Side-chain changes in a minibinder against a lipocalin-like protein

The surface this binder covers is mostly loops, with a short piece of strand alongside, and it mixes aromatic and aliphatic side chains with charged ones. It belongs to a lipocalin-like domain-containing protein from Sphingomonadales. All the structures and verdicts on binding here are computed predictions, with no experiment behind them.

Target sequence: MSGEGGYDLTGEWSGIYSYPRLFPPNMFEASIRDSGGIITGVIRQPGEVFEPTGTHHHAVIEGSRVGSLVRWVKMYDDLSRATPHYEGTIQPDGNEIEGTWHIPNDWSGTFLMIRRGQEEAGETRKVSEEIGAR

Starting binder, 64 residues: MNLTREQAKELLKAVAAEERDILGADTDDDGIEVLAEETADKVMAGEITTPADAVHFIHDSLLQ

Structure prediction before any mutation:
């Protein structure tokens, strides 16, 4: 039974993921539904650094949440692309997710997601961070 | 593409040098530059489209 004070990831999210090498991070937007810990959603993101300007990628996610811990797989509409696995932790305010991604037998990196529309919350504003969330 | 060919080469040179350090490979700086140019050529040709594939190519090249 989901308890009160439990997390609910349903909503719109903005995120970035980073590489384990000297490449610029890539941004993405996610629309997530959290049905009692069953995670589904869609991802929209621009092309990576070596792709033509204007390239966009779309993906679906499927996974689970148990308490503050989340896991999902990201499956691009372009089936030639790898299937990264994401594992992360929901921060106490419920509006941030931090964690890692990995491609099996291959790479791993980090990611951060912030619930969209979070710009006015005092504890999540720039004042508590030396560098802006950009 | 988001980068010019020259920007891609400079990025890939830094990546190749890092990969050499990770692997402990003996490739000298001239060899790193040649590898970066070769990798950039494949990027511009559309043969390498992701950072992971670029690193895989560099990795395999450094082990030969």

The binder has three helices. Helix 1 lies along target Arg21, Leu22 and Phe23 and reaches Phe50, which helix 2 also touches. Helix 3 meets target Tyr19, Arg21, Phe23, Glu48 and Trp107, while the binder's N-terminal loop runs beside target Val49, Glu51 and Thr53. Every change is in the binder, and each mutant is compared with the parent, meaning the best design so far.

If leucine 3 to tyrosine and leucine 12 to tryptophan are made together, binding is probably compromised. Tyr3 keeps the loop's contact with target Val49, adds a backbone hydrogen bond to it and reaches Phe50. On helix 1, Trp12 touches target Phe23 as well as Phe50. Binder Ile22 loses target Arg21, but the aromatics themselves gain contacts, so the drop has no obvious explanation. Neither is kept.

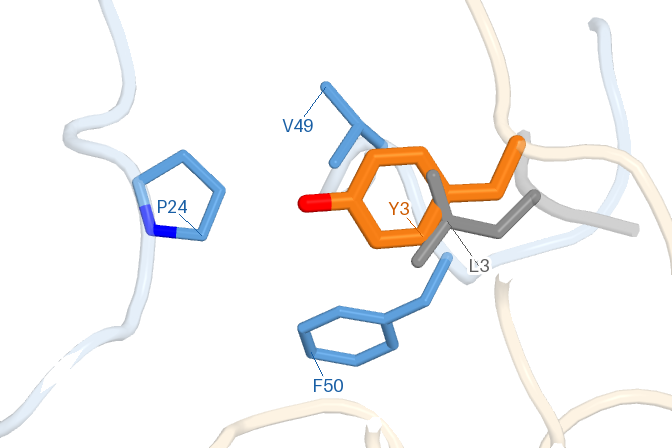
Leucine 3 to tyrosine near target Pro24, Val49 and Phe50, with the old side chain gray, the new one orange and target residues blue. Throughout, dashed lines are the polar contacts of just the one model drawn; a bond that most other predictions lack is treated as absent in the text.

As long as leucine 11 to serine and isoleucine 48 to valine are included, the binder is expected to fall far below the parent. No reliable bound structure emerges. Binder Leu11 rests against target Phe23 and Phe50, whereas Ile48 only grazes Phe50, so putting a small polar serine against those rings is the likelier cause.

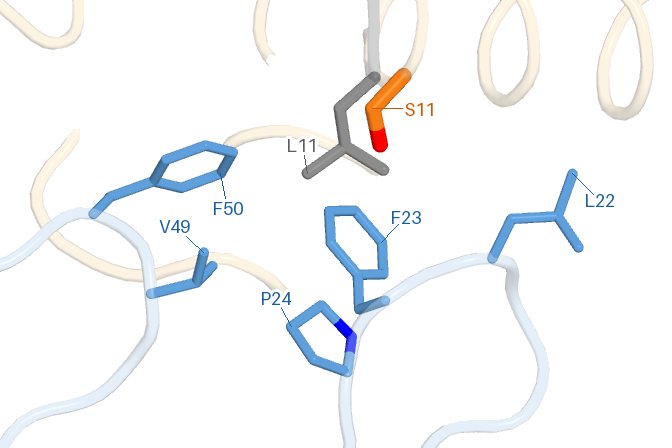
Leucine 11 to serine, laid onto the parent's pose, with target Leu22, Phe23, Pro24, Val49 and Phe50.

Methionine 1 to serine with alanine 52 to serine: a better predicted binder. On helix 3, Ser52 keeps alanine's contact with target Trp107 and adds a hydrogen bond to Asp106, a natural partner for a hydroxyl. Ser1 gives up the backbone hydrogen bond from Met1 to target Thr53 and only skims the loop. That points toward Ser52, though the two aren't tested separately. This mutant becomes the parent.

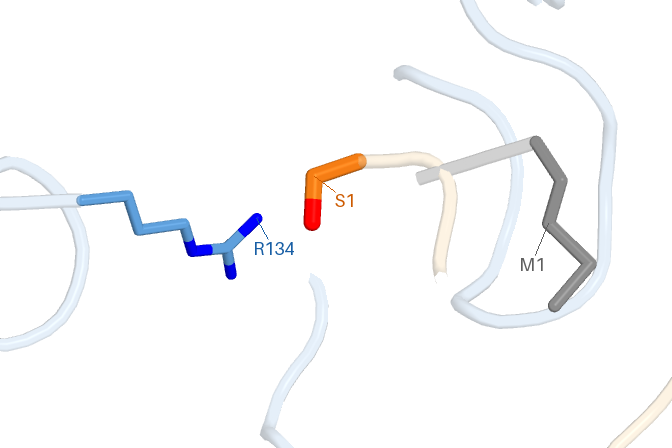
Methionine 1 to serine, with the old binder laid onto the new pose and target Arg134 drawn.

If valine 15 becomes tryptophan and threonine 50 becomes phenylalanine, predicted binding suffers badly, and the binder has no convincing placement. Its Val15 sits against target Leu22 and Phe23, where an indole may not fit. Binder Thr50, in the loop before helix 3, only brushes target Glu48, Phe50 and Arg81, but a ring could crowd that spot too.

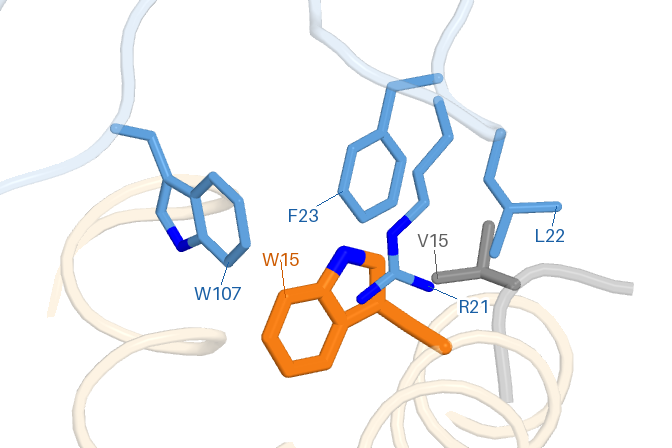
Valine 15 to tryptophan beside target Arg21, Leu22, Phe23 and Trp107.

With asparagine 2 to histidine and leucine 11 to methionine, the binder should track the parent closely. His2 leans on target Thr53 as asparagine does. Met11 preserves leucine's contacts with target Phe23, Val49 and Phe50 and adds Pro24, which suggests that a flexible hydrophobic chain of similar size can do the same job. With no clear gain, the parent stays.

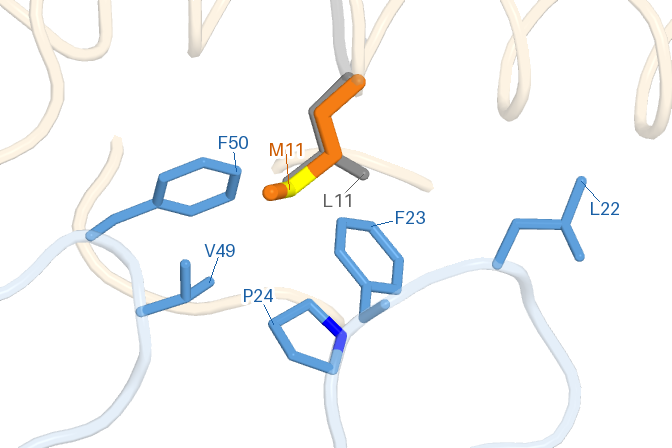
Leucine 11 to methionine among target Leu22, Phe23, Pro24, Val49 and Phe50.

Arginine 5 to histidine with valine 55 to leucine: stronger modelled binding. Binder position 5 has no lasting target contact either way. On helix 3, Leu55 retains valine's contacts with target Arg21 and Trp107 but not Phe23. Nearby, binder His56 gains a hydrogen bond to target Trp107 and Val15 reaches Arg21, while Pro51 loses Trp107 and Glu18 loses Leu22. The longer leucine may seat the helix more favorably. Both changes carry forward.

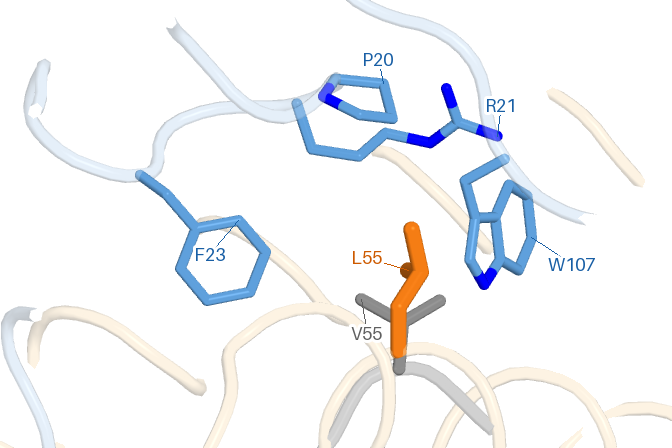
Valine 55 to leucine with target Pro20, Arg21, Phe23 and Trp107.

If leucine 3 to valine, glutamate 19 to aspartate and valine 43 to alanine are combined, binding probably improves. All three shorten a side chain. Val3 holds on to target Val49 but releases Phe50, and Ala43 on helix 2 still touches Phe50. Asp19 keeps the salt bridge to target Arg21 and now also nestles against it. Binder Leu11 picks up target Val49 and Leu12 picks up Phe23, so the trimming may let helix 1 settle closer. All three go into the new parent.

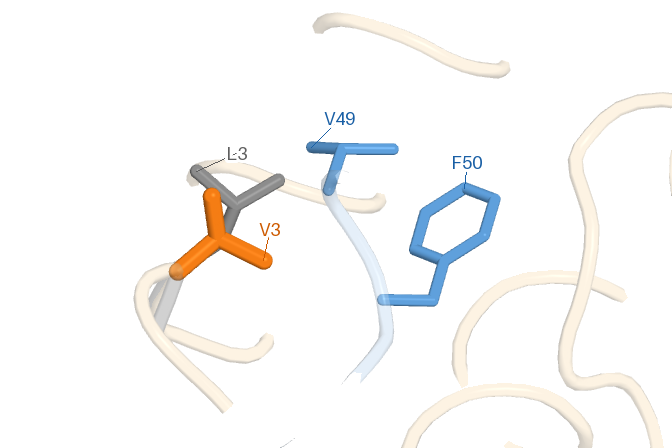
Leucine 3 to valine next to target Val49 and Phe50.

As long as proline 51 to tyrosine and leucine 55 to phenylalanine are present, the binder is predicted to trail the parent by a long way. Tyr51 keeps proline's contacts with target Tyr19, Phe23 and Glu48 and spreads onto Pro24, Val49 and Phe50. Phe55, however, loses target Pro20, and binder Leu11 and Leu12 lose Val49 and Phe23 respectively. The rings may be displacing helix 1, and proline's rigidity early in helix 3 is gone too.

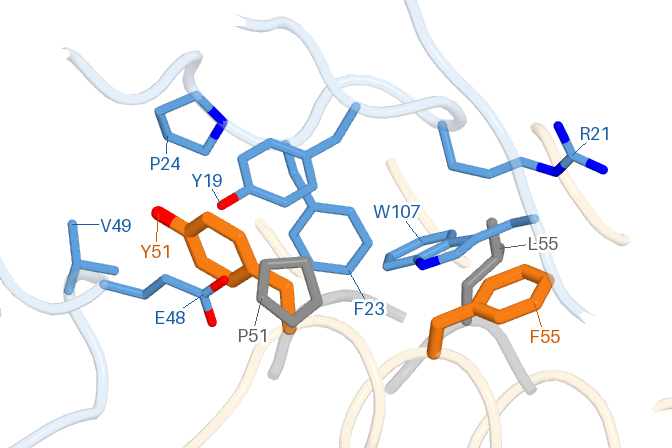
Proline 51 to tyrosine and leucine 55 to phenylalanine, with target Tyr19, Arg21, Phe23, Pro24, Glu48, Val49 and Trp107.

Isoleucine 22 to lysine with histidine 56 to glutamine: a much worse binder in the model. In the parent, Ile22 lies against target Arg21, and His56 contacts target Trp107 and hydrogen bonds to Asp106. The mutant docks differently, with neither new residue holding a steady contact. Lysine might be repelled by the arginine, and glutamine has no ring to offer the tryptophan.

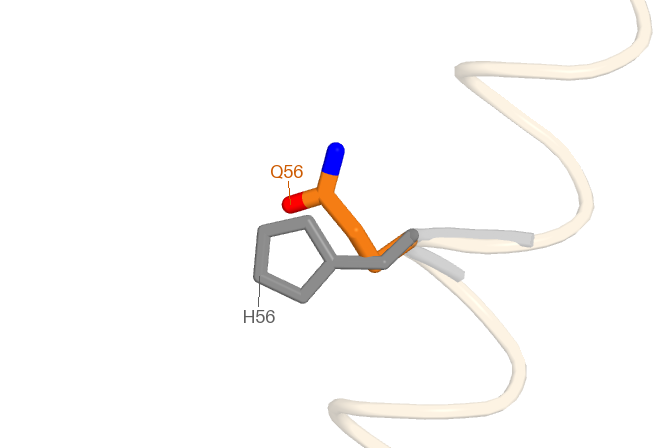
Histidine 56 to glutamine, with the old binder laid onto the new pose and no target residue close enough to draw.

If serine 1 to histidine, leucine 12 to phenylalanine and valine 15 to isoleucine are introduced, binding is likely to be severely compromised. The predicted complex is too uncertain to read. In the parent, Ser1 has a backbone hydrogen bond to target Thr53, Leu12 meets Phe23 and Phe50, and Val15 meets Arg21, Leu22 and Phe23. Both helix changes stay hydrophobic, so shape may be the problem.

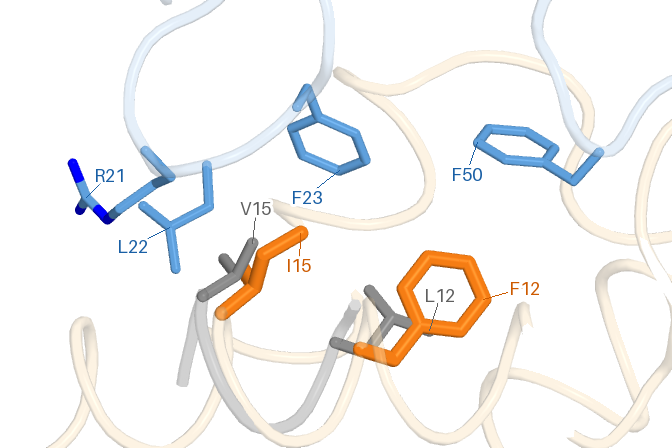
Valine 15 to isoleucine and leucine 12 to phenylalanine near target Arg21, Leu22, Phe23 and Phe50.

With alanine 8 to arginine and proline 51 to leucine, the binder should greatly underperform the parent. It finds no dependable position. Binder Ala8 lies just at the edge of target Phe50, an awkward neighbor for a long charged chain. Leucine suits the target's Tyr19 and Phe23 chemically, but it lacks the compact ring that binder Pro51 sets against them.

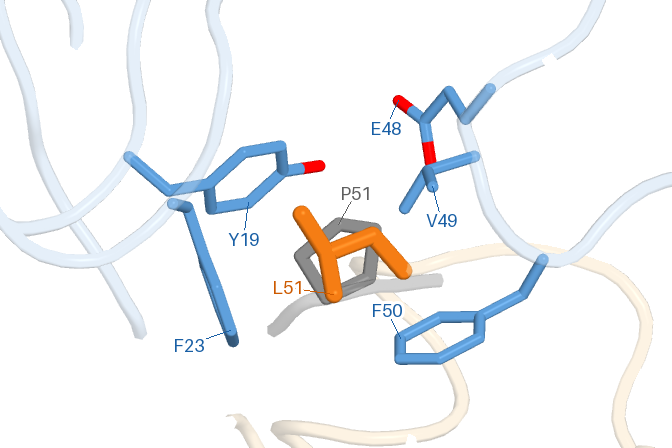
Proline 51 to leucine with target Tyr19, Phe23, Glu48, Val49 and Phe50.

Serine 1 to threonine with histidine 56 to lysine: far weaker predicted binding, with no trustworthy complex. Binder Ser1 holds target Thr53 through its backbone, which threonine could also do. That casts suspicion on Lys56. Although its charge complements target Asp106, lysine, like glutamine, cannot reproduce histidine's ring contact with Trp107.

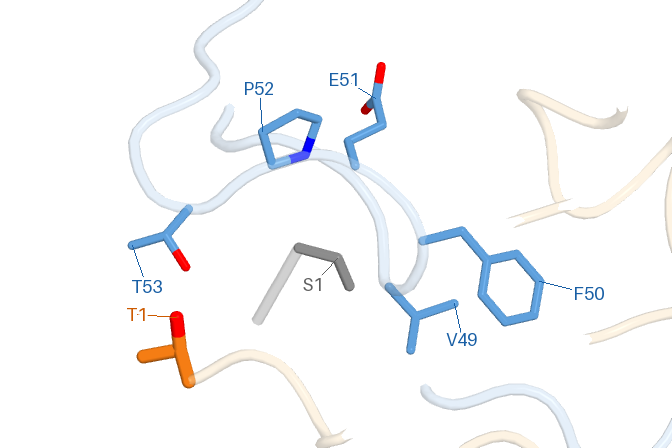
Serine 1 to threonine, laid onto the parent's pose, beside target Val49, Phe50, Glu51, Pro52 and Thr53.

If serine 1 becomes tyrosine and isoleucine 22 becomes glutamine, predicted binding declines. Tyr1 keeps the backbone bond to target Thr53 and adds contacts with Phe50, Glu51 and Pro52, while binder Asn2 trades its hydrogen bond to Thr53 for one to the Glu51 backbone. Gln22 still touches target Arg21. Perhaps isoleucine better suits arginine's aliphatic stem, but the contacts don't settle it.

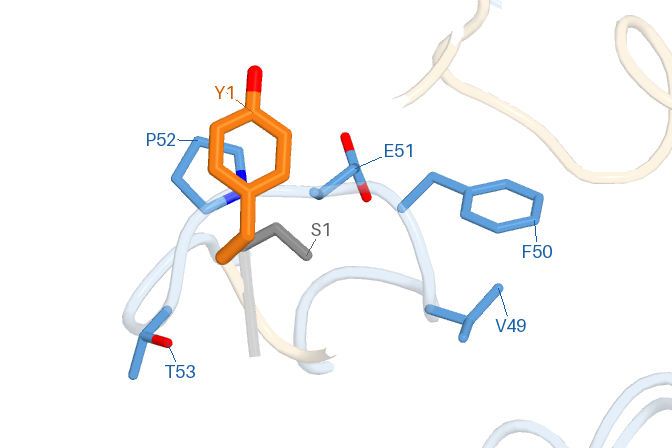
Serine 1 to tyrosine alongside target Val49, Phe50, Glu51, Pro52 and Thr53.

As long as valine 3 to lysine, leucine 11 to phenylalanine and leucine 12 to methionine are included, the binder is expected to do much worse than the parent. Its placement becomes uncertain. Together the original residues cover target Phe23, Pro24, Val49 and Phe50. Lysine brings charge to this greasy patch, and a rigid ring at binder position 11 may not adapt as methionine does there.

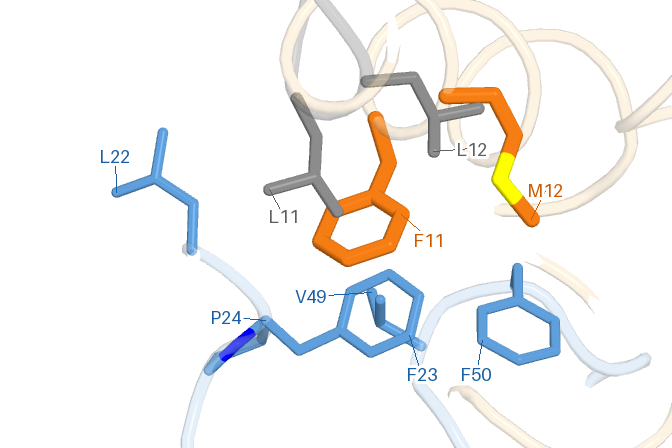
Leucine 11 to phenylalanine and leucine 12 to methionine, with target Leu22, Phe23, Pro24, Val49 and Phe50.

Serine 1, proline 51 and leucine 55 each to arginine: a worse predicted binder. Arg1 keeps the backbone bond to target Thr53 and touches Glu51 and Pro52. Arg51 retains proline's partners, forms a salt bridge with target Glu48 and hydrogen bonds to Asn26. Arg55 keeps target Trp107 but loses Pro20 and Phe23 and puts a positive charge beside Arg21. Binder Leu11 and Leu12 also lose target Pro24 and Phe23 respectively. Repulsion and poorer packing plausibly outweigh the new bonds.

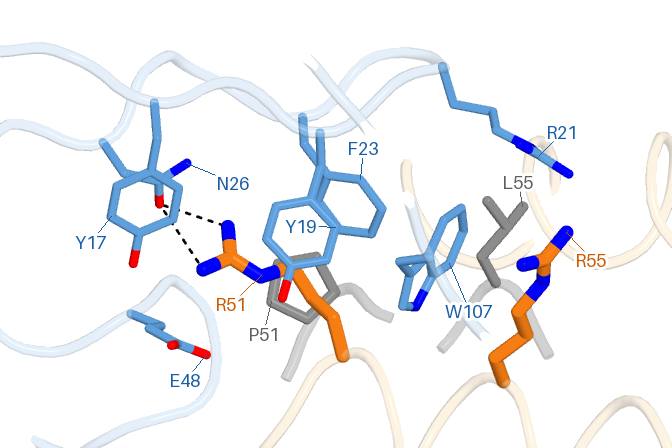
Proline 51 and leucine 55 to arginine, among target Tyr17, Tyr19, Arg21, Phe23, Asn26, Glu48 and Trp107.

If leucine 11 to glycine and proline 51 to valine are made, binding probably drops sharply, and no credible docking remains. Glycine removes the side chain covering target Phe23, Pro24 and Val49 and tends to destabilize helices. Valine is close to proline in size but may not present the same shape to target Tyr19, Phe23 and Glu48.

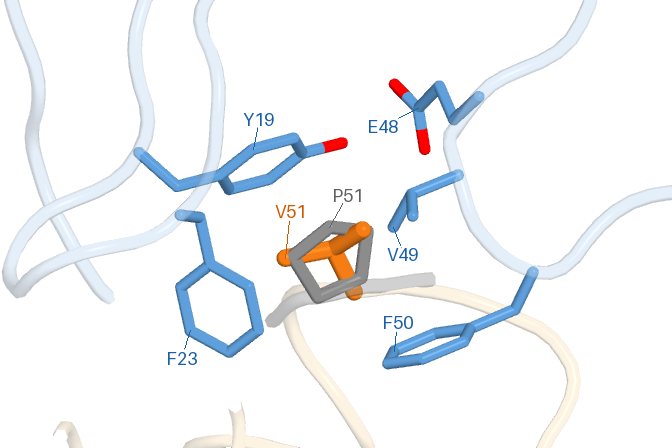
Proline 51 to valine, laid onto the parent's pose, with target Tyr19, Phe23, Glu48, Val49 and Phe50.

With glutamate 18 to tyrosine, methionine 44 to histidine and proline 51 to lysine, the binder should lag far behind the parent. The model cannot place it with confidence. Binder Glu18 normally lies against target Arg21 and hydrogen bonds to the Leu22 backbone, while Met44 hardly reaches Phe50. Losing the acid and the proline seems the likelier cost, even though lysine could in principle pair with target Glu48.

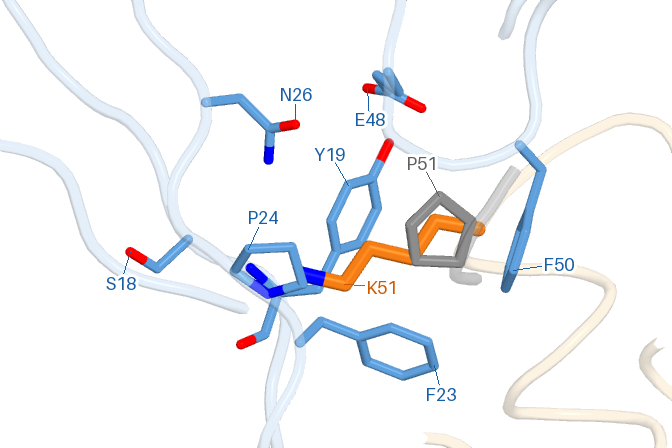
Proline 51 to lysine, laid onto the parent's pose, near target Ser18, Tyr19, Phe23, Pro24, Asn26, Glu48 and Phe50.

Alanine 14 to valine, valine 15 to alanine and glutamate 18 to arginine: much poorer modelled binding, without a well-defined complex. Binder Ala14 only grazes target Leu22. Ala15 offers less surface to target Arg21, Leu22 and Phe23, and Arg18 reverses the charge next to Arg21. Both larger and smaller residues at binder position 15 now accompany large losses, hinting at a snug fit for valine.

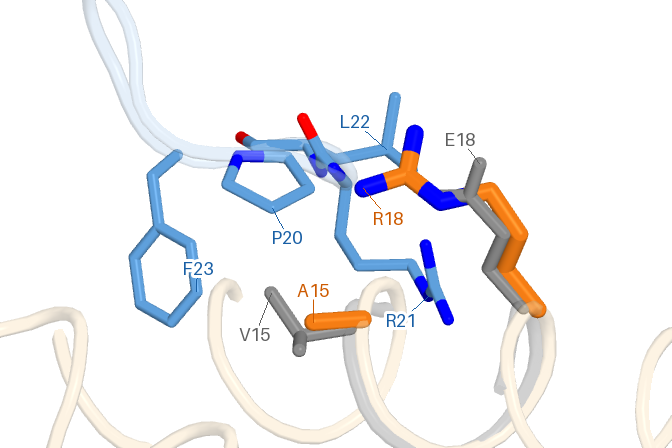
Valine 15 to alanine and glutamate 18 to arginine, laid onto the parent's pose, with target Pro20, Arg21, Leu22 and Phe23.

If serine 52 to glutamine, leucine 55 to tyrosine and histidine 59 to leucine are combined, binding is probably weakened. Gln52 still hydrogen bonds to target Asp106 but touches Trp107 in place of Tyr19. Tyr55 keeps only target Trp107, giving up Pro20, Arg21 and Phe23, and Leu59 loses histidine's contact with Trp107. Binder Val15 and Glu18 also let go of target Leu22, suggesting that the disturbance reaches helix 1.

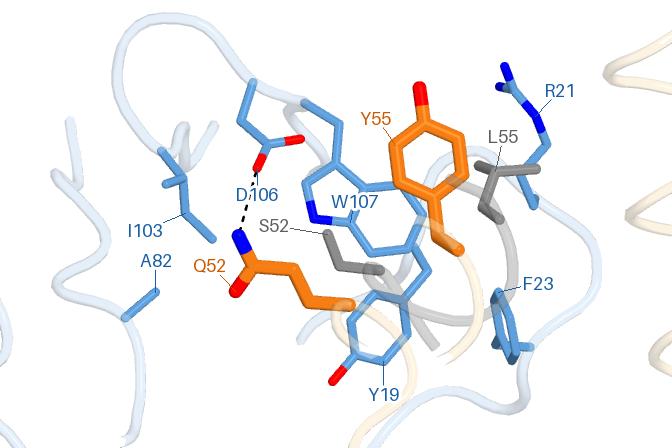
Leucine 55 to tyrosine and serine 52 to glutamine, with target Tyr19, Arg21, Phe23, Ala82, Ile103, Asp106 and Trp107.

The best design overall therefore carries Ser1, Val3, His5, Asp19, Ala43, Ser52 and Leu55 in place of the starting residues. It is predicted to bind far better than the starting binder, with a confidently modelled interface.

Final binder: SNVTHEQAKELLKAVAAEDRDILGADTDDDGIEVLAEETADKAMAGEITTPSDALHFIHDSLLQ

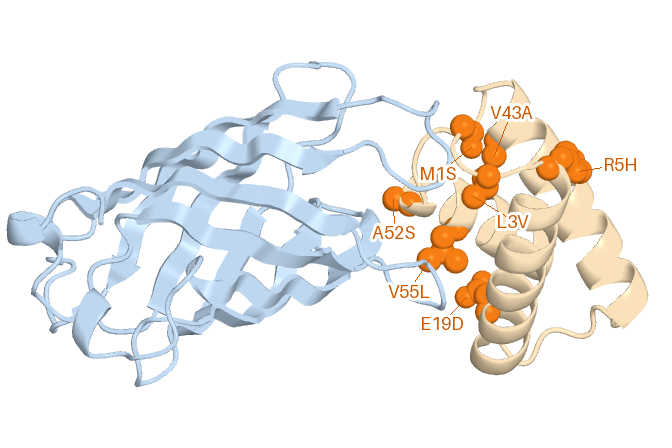
The final complex, with the target pale blue, the binder pale orange and side chains that differ from the start as orange spheres.

So what does this target want? Every mutant combines changes, so the preferences at single positions are inferences. Over target Phe23, Pro24, Val49 and Phe50, the predictions favor aliphatic side chains of modest size: leucine or methionine at binder position 11, leucine at 12, valine at 3 and alanine at 43. Against target Arg21 and Leu22 they favor the binder's Val15, with acidic Glu18 and Asp19 and hydrophobic Ile22 around the arginine.

On helix 3, they favor Pro51 against target Tyr19, Phe23 and Glu48, and Leu55 between target Arg21 and Trp107. The binder's Ser52 and His56 supply hydrogen bonds to target Asp106, while the rings of His56 and His59 meet Trp107. The binder's N-terminal loop adds backbone hydrogen bonds to target Glu51 and Thr53.

The predictions disfavor positive charge near target Arg21, bulky aromatics at binder positions 11, 12, 15 and 55, and very small residues at 11 and 15. Every mutant that replaces binder Pro51 or His56 also fares worse. Extra contacts from a larger side chain are a poor guide here, since the predicted gains all come with modest changes in shape and chemistry.